A nanobody against a DUF3303 domain-containing protein

The starting design was a 121-residue nanobody modelled against a helix, a loop and a strand of its target, a DUF3303 domain-containing protein from the Terrabacteria group. None of these binders was made or assayed; every structure and outcome is computed.

Target: MLFHVTHIHSPETCPAHDPEQARATFGKILGSAEEIGVKLVGAWVDGPAHTAYFVVETDSAEKLFDLFYPALDIASAEISPVEDTLALFKRRFAEQKG

Starting nanobody: QVQLQESGGGLEQPGGSLRLSCATSGVISSDAPLGWYRQAPGKQRELVATFLSATSTKYADFVEGRFTISRDNAKNTVYLQMNGLRPEDTAVYYCHAFNWDSSARKYRDYWGQGTQVTVSS

Numbering is sequential along each chain, not by an antibody scheme. The binder's Pro33 (CDR1), Thr50 and Leu52 (CDR2), and His96 and Phe98 (CDR3) gathered around the target's helical Phe65. Further along CDR3, Trp100, Lys106 and Tyr107 met the target strand at Pro81, Glu78 and Ile79, respectively. Framework residues reached the target's Tyr69 and Leu72. Each variant was compared with the template, the best design up to that point.

1. K106Y, in CDR3, was predicted to strongly disfavor binding. Lys106 had formed a salt bridge with the target's Glu78, and the variant found no reliable pose. A neutral ring cannot replace that charge pairing, which probably explains the loss.

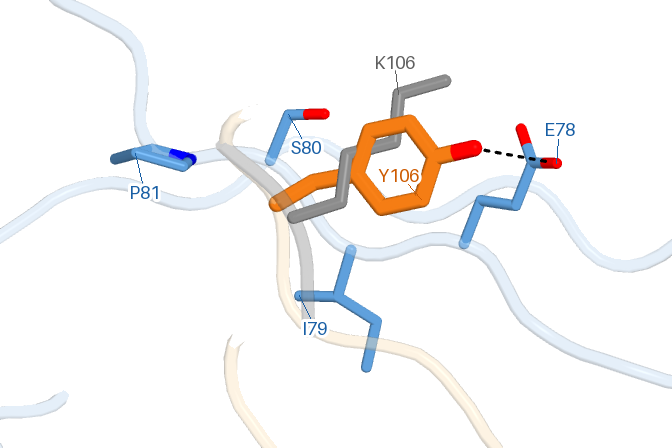
K106Y beside target Glu78 and Ser80, with the old side chain gray, the new one orange and target residues blue. Here and below, any dashes link polar atoms that lie close in one sampled model; the text goes by what most predictions agree on, which may be fewer bonds.

2. H96P: a better binder, by prediction. His96 had rested on the target's Phe65, whereas proline packed against Tyr69 and Leu72 and hydrogen-bonded to Tyr69 through its backbone. The pose shifted, giving the binder's Gly35 and Tyr37 hydrogen bonds to Tyr69, while its Leu52 left Glu62 and Phe65. The compact ring seems to have made room for the target tyrosine. This became the template.

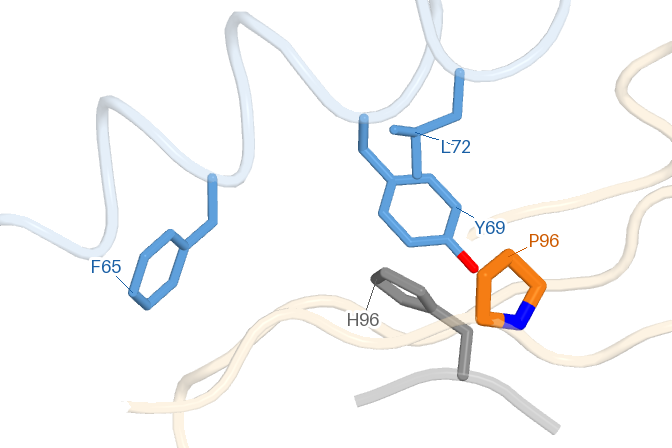
H96P with target Phe65, Tyr69 and Leu72.

3. With P33M, modelled binding was far weaker than the template's. Pro33 in CDR1 had packed against the target's Phe65 and Tyr69; methionine gave no dependable pose. A long, flexible side chain may fit poorly against those rings.

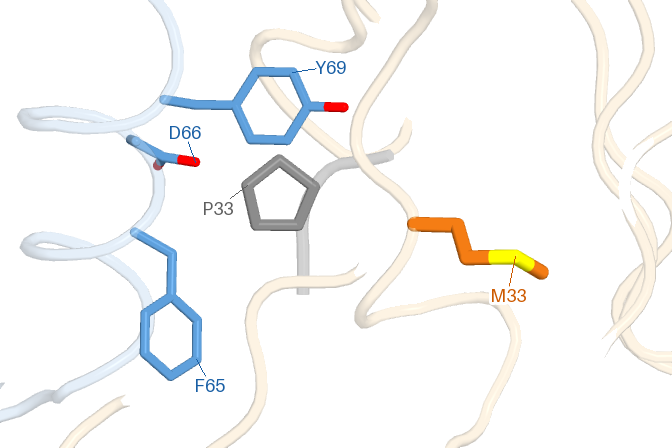
P33M laid onto the template's pose, near target Phe65, Asp66 and Tyr69.

4. The binder with R105G was expected to bind about as avidly as the template. Arginine and glycine alike only grazed the target's Ser80 and Pro81, so this CDR3 side chain apparently contributed little. The template was retained.

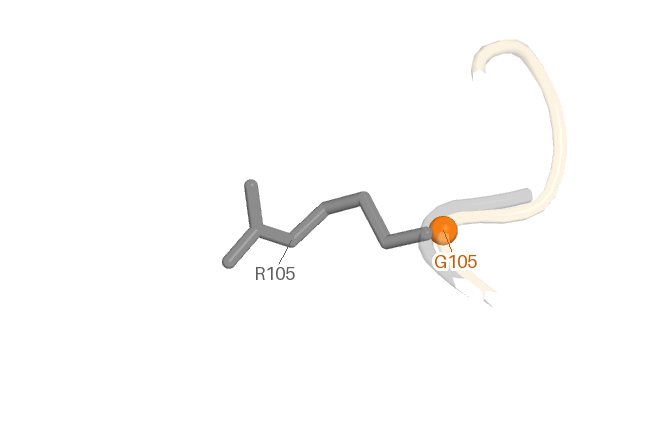
R105G, with no target residue near enough to draw.

5. P33E was computed to disfavor binding heavily. Proline's packing on the target's Phe65 and Tyr69 gave way to no credible pose. A carboxylate suits that aromatic surface poorly, but since methionine also failed, proline's small size and rigidity may matter more than charge.

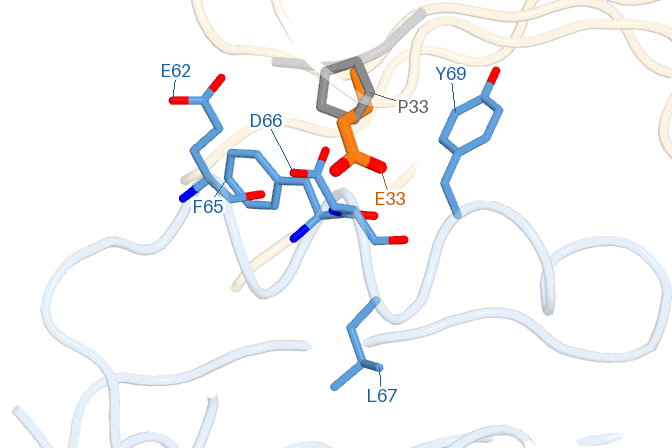
P33E laid onto the template's pose, near target Glu62, Phe65, Asp66 and Tyr69.

6. Y107T: a much worse predicted binder. Tyr107 had lain against the target's Ala61, Phe65 and Ile79, with a main-chain hydrogen bond to Ile79. The variant had no reliable placement. Threonine can make the same backbone bond, so the loss presumably came from the side chain, which had bridged helix and strand.

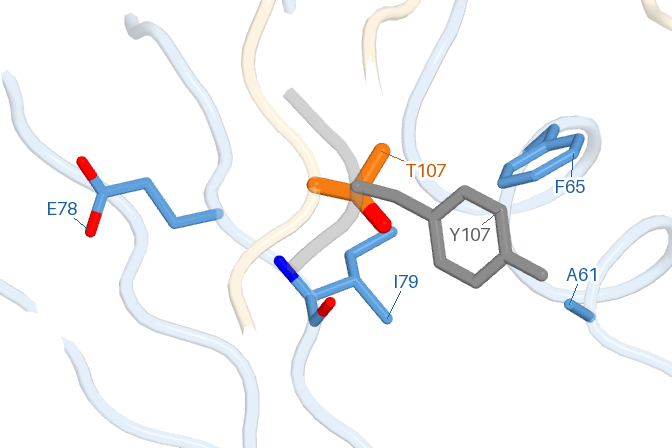
Y107T laid onto the template's pose, near target Ala61, Phe65 and Ile79.

7. Combining F98V, Y107Q and D109N weakened predicted binding greatly. Phe98 had touched the target's Phe65, Phe68, Tyr69, Leu72, Ala77 and Ile79, and Tyr107 had covered the adjoining patch. Asp109 had contacted Leu72 and Ser76 and hydrogen-bonded to the Ala77 backbone. No convincing pose remained. Removing two aromatic rings was plausibly costly, though this variant could not apportion the blame.

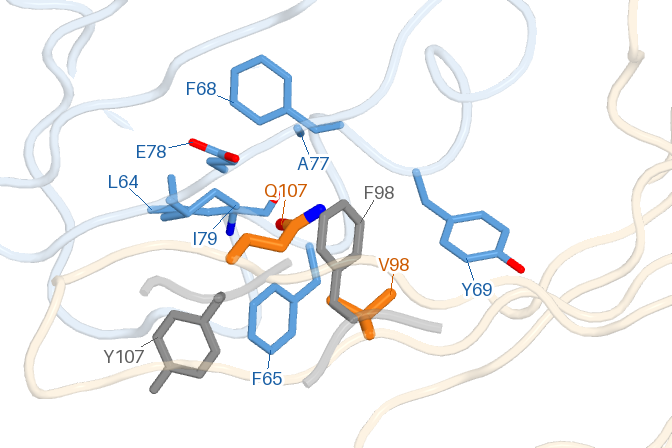
F98V and Y107Q laid onto the template's pose, near target Phe65, Tyr69 and Ile79.

8. The binder with S56R, R105H and D109P was expected to bind more avidly than the template. In CDR2, where serine had made no steady contact, Arg56 formed a salt bridge with the target's Glu35. His105 remained peripheral, and Pro109 kept the Leu72 contact while giving up Ser76 and Ala77. The binder's Thr50 and Arg108 gained packing on Pro70 and Glu78, respectively. The new charge pair or a stiffer CDR3 may have helped, but neither was isolated. All three mutations were carried forward.

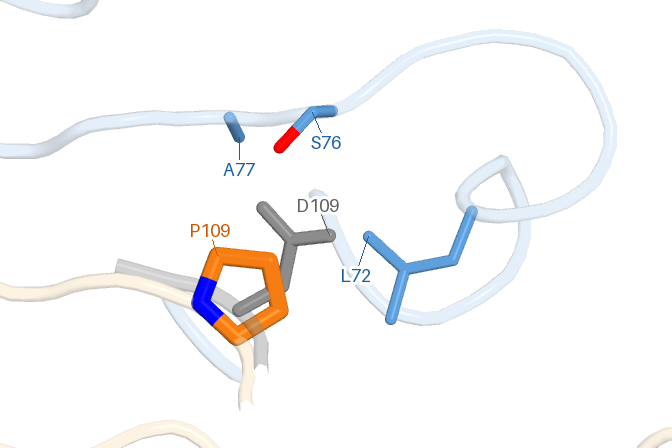
D109P with target Leu72, Ser76 and Ala77.

9. Together, D31H, Y107D and R108L strongly disfavored modelled binding. Asp31 had only brushed the target's Glu62 and Phe65, but Tyr107 had packed between helix and strand, and Arg108 had formed a salt bridge with Glu78. The variant had no trustworthy pose. A carboxylate on a nonpolar patch and a lost charge pair were both possible causes.

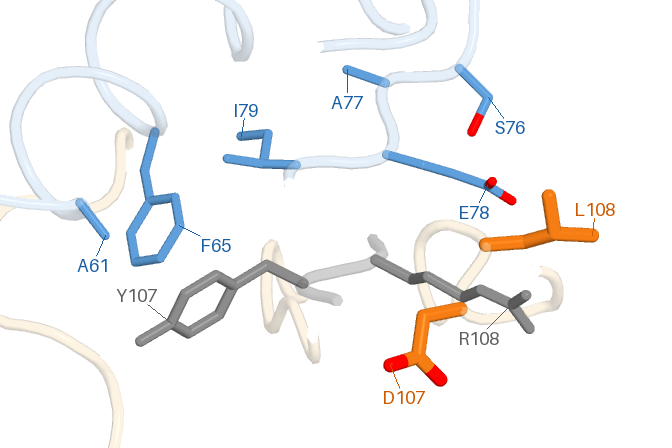
Y107D and R108L laid onto the template's pose, near target Phe65, Glu78 and Ile79.

10. Y107F: a far worse binder in the prediction. Removing only the hydroxyl left no reliable pose. Phenylalanine should be able to preserve both the packing on the target's Ala61, Phe65 and Ile79 and the backbone bond, so the contacts do not explain this result.

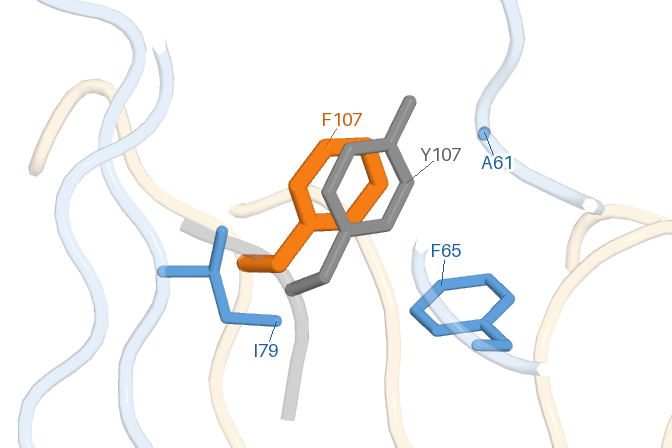
Y107F with target Ala61, Phe65 and Ile79.

11. F98V on its own was predicted to bind much more weakly than the template. Phenylalanine had spanned the target's Phe65, Tyr69, Leu72, Ala77 and Ile79; valine reached only Phe65. The pose moved, and the binder's Gly35 and Tyr37 lost their hydrogen bonds to Tyr69. Valine was probably too short to fill this hydrophobic site.

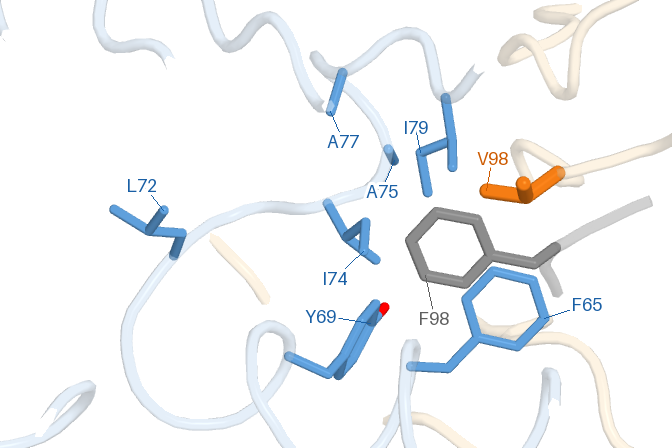
F98V with target Phe65, Tyr69, Leu72, Ala77 and Ile79.

12. The W100F binder was expected to bind far less avidly. Trp100 had packed on the target's Pro81, while phenylalanine made no lasting contact. The binder shifted and lost hydrogen bonds to Tyr69 and Pro70. The larger indole may be needed to reach Pro81 and hold this end of the interface.

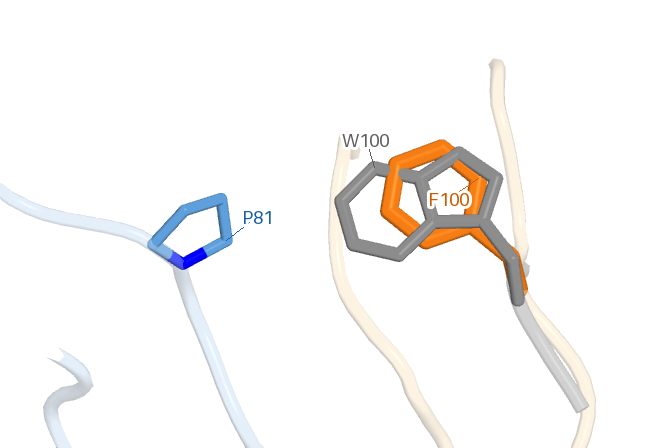
W100F with target Pro81.

13. F98L markedly disfavored binding in the model. Leucine kept the target's Phe65 and Tyr69 but missed Leu72, Ala77 and Ile79, and the binder's Arg56 traded Glu35 for Asp66. Hydrophobicity alone seemed insufficient without the ring's reach across to the strand.

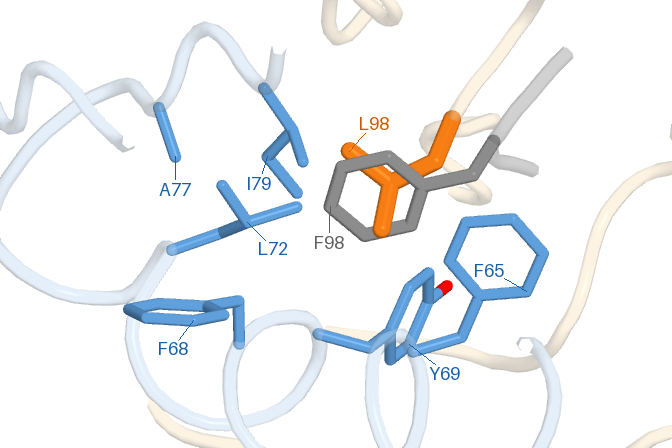
F98L with target Phe65, Tyr69, Leu72, Ala77 and Ile79.

14. F98N: a much poorer predicted binder. Of phenylalanine's packing, asparagine kept only the target's Phe65, adding hydrogen bonds to the backbone of Ile74 and Ala77. The pose shifted, breaking the bonds from the binder's Gly35 and Tyr37 to Tyr69. The new polar contacts apparently could not repay the lost nonpolar ones.

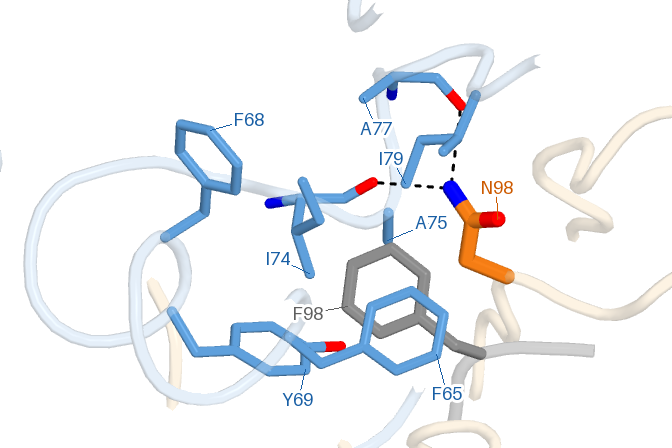
F98N with target Phe65, Ile74 and Ala77.

15. With L52F, computed binding was stronger than the template's. Leu52 had touched the target's Pro70; phenylalanine instead lay against Asp66 on the helix. In CDR1, Ser29 and Asp31 gained contacts with Glu62, including a hydrogen bond from Ser29, although the binder's Arg56 let go of Glu35. The flat ring may have helped seat CDR1 and CDR2 along the helix. This became the template.

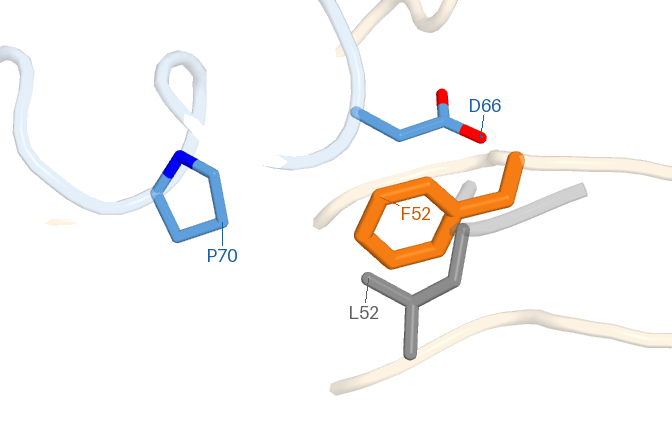
L52F with target Asp66 and Pro70, the old binder laid onto the new pose.

16. The F52W binder was expected to bind much less avidly. Tryptophan still packed on the target's Asp66, but the binder's Pro33 lost that contact, while its Arg108 gained a salt bridge with Glu78. The indole may have crowded CDR1, though these modest changes hardly explain so large a drop.

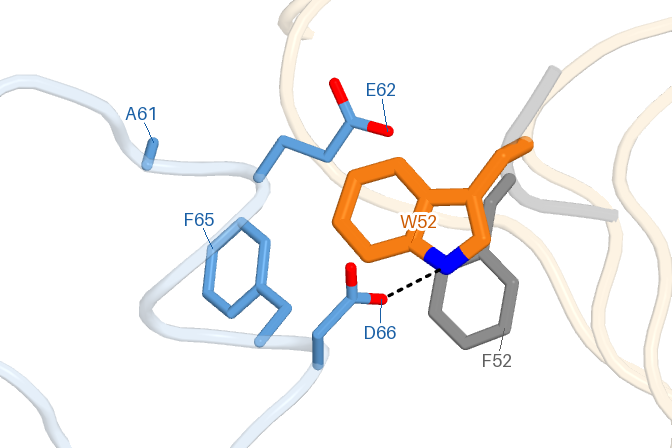
F52W with target Glu62, Phe65 and Asp66, the old binder laid onto the new pose.

17. Y107R was predicted to disfavor binding severely. Tyrosine's contacts with the target's Ala61, Phe65 and Ile79 gave way to no dependable pose. A charge suits that nonpolar patch poorly, but with even phenylalanine failing, the requirement appeared to be for tyrosine itself.

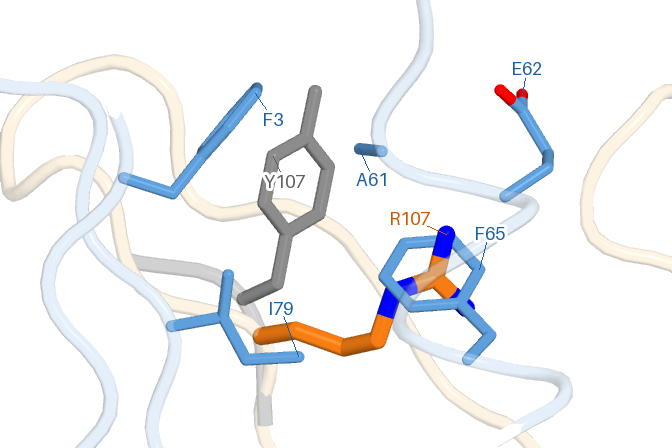
Y107R laid onto the template's pose, near target Ala61, Phe65 and Ile79.

18. S29Y: a far worse binder, as modelled. Ser29 had hydrogen-bonded to the target's Glu62, whereas tyrosine held no steady contact. The pose shifted, and the binder's Asp31, Pro33 and Gly35 lost contacts along the helix. Tyrosine probably held its hydroxyl too far out to replace serine's.

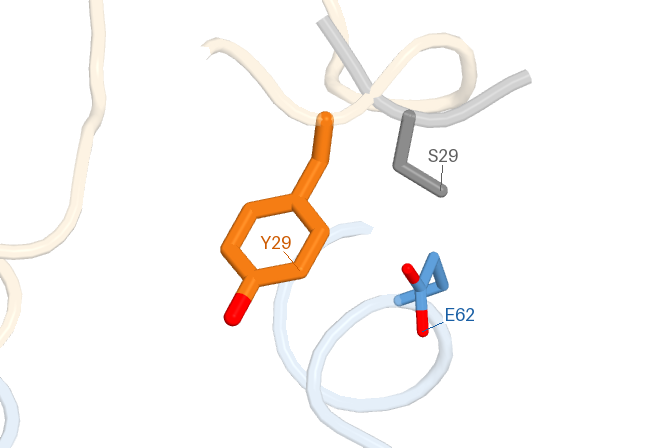
S29Y with target Glu62.

The best design overall was variant 15, carrying L52F, S56R, H96P, R105H and D109P. It was predicted to bind far better than the start, with moderate confidence in the interface.

Final nanobody: QVQLQESGGGLEQPGGSLRLSCATSGVISSDAPLGWYRQAPGKQRELVATFFSATRTKYADFVEGRFTISRDNAKNTVYLQMNGLRPEDTAVYYCPAFNWDSSAHKYRPYWGQGTQVTVSS

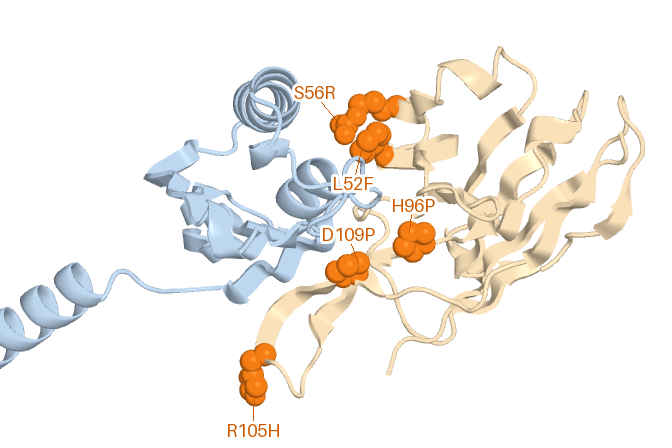
The final complex, with the target pale blue, the binder pale orange and side chains that differ from the start as orange spheres.

The predictions favor a binder that fills the hydrophobic surface between the target's helix and strand, with Phe98 reaching from Phe65 and Tyr69 to Ile79, Tyr107 alongside it and Trp100 on Pro81. They favor compact prolines at binder positions 33 and 96 around the target's Tyr69, which also hydrogen-bonds to the binder's Gly35 and Tyr37. At the rim, they favor Lys106 opposite the target's Glu78, a small hydrogen-bond donor at 29 facing Glu62, and phenylalanine at 52 against Asp66. The binder's Arg56 also ended up paired with Asp66, though its own contribution was never isolated, and position 105 appeared tolerant. The changes to avoid are smaller side chains at 98 or 100, longer or bulkier ones at 29 or 33, tryptophan at 52, loss of the charge at 106, and replacement of Tyr107, even by phenylalanine.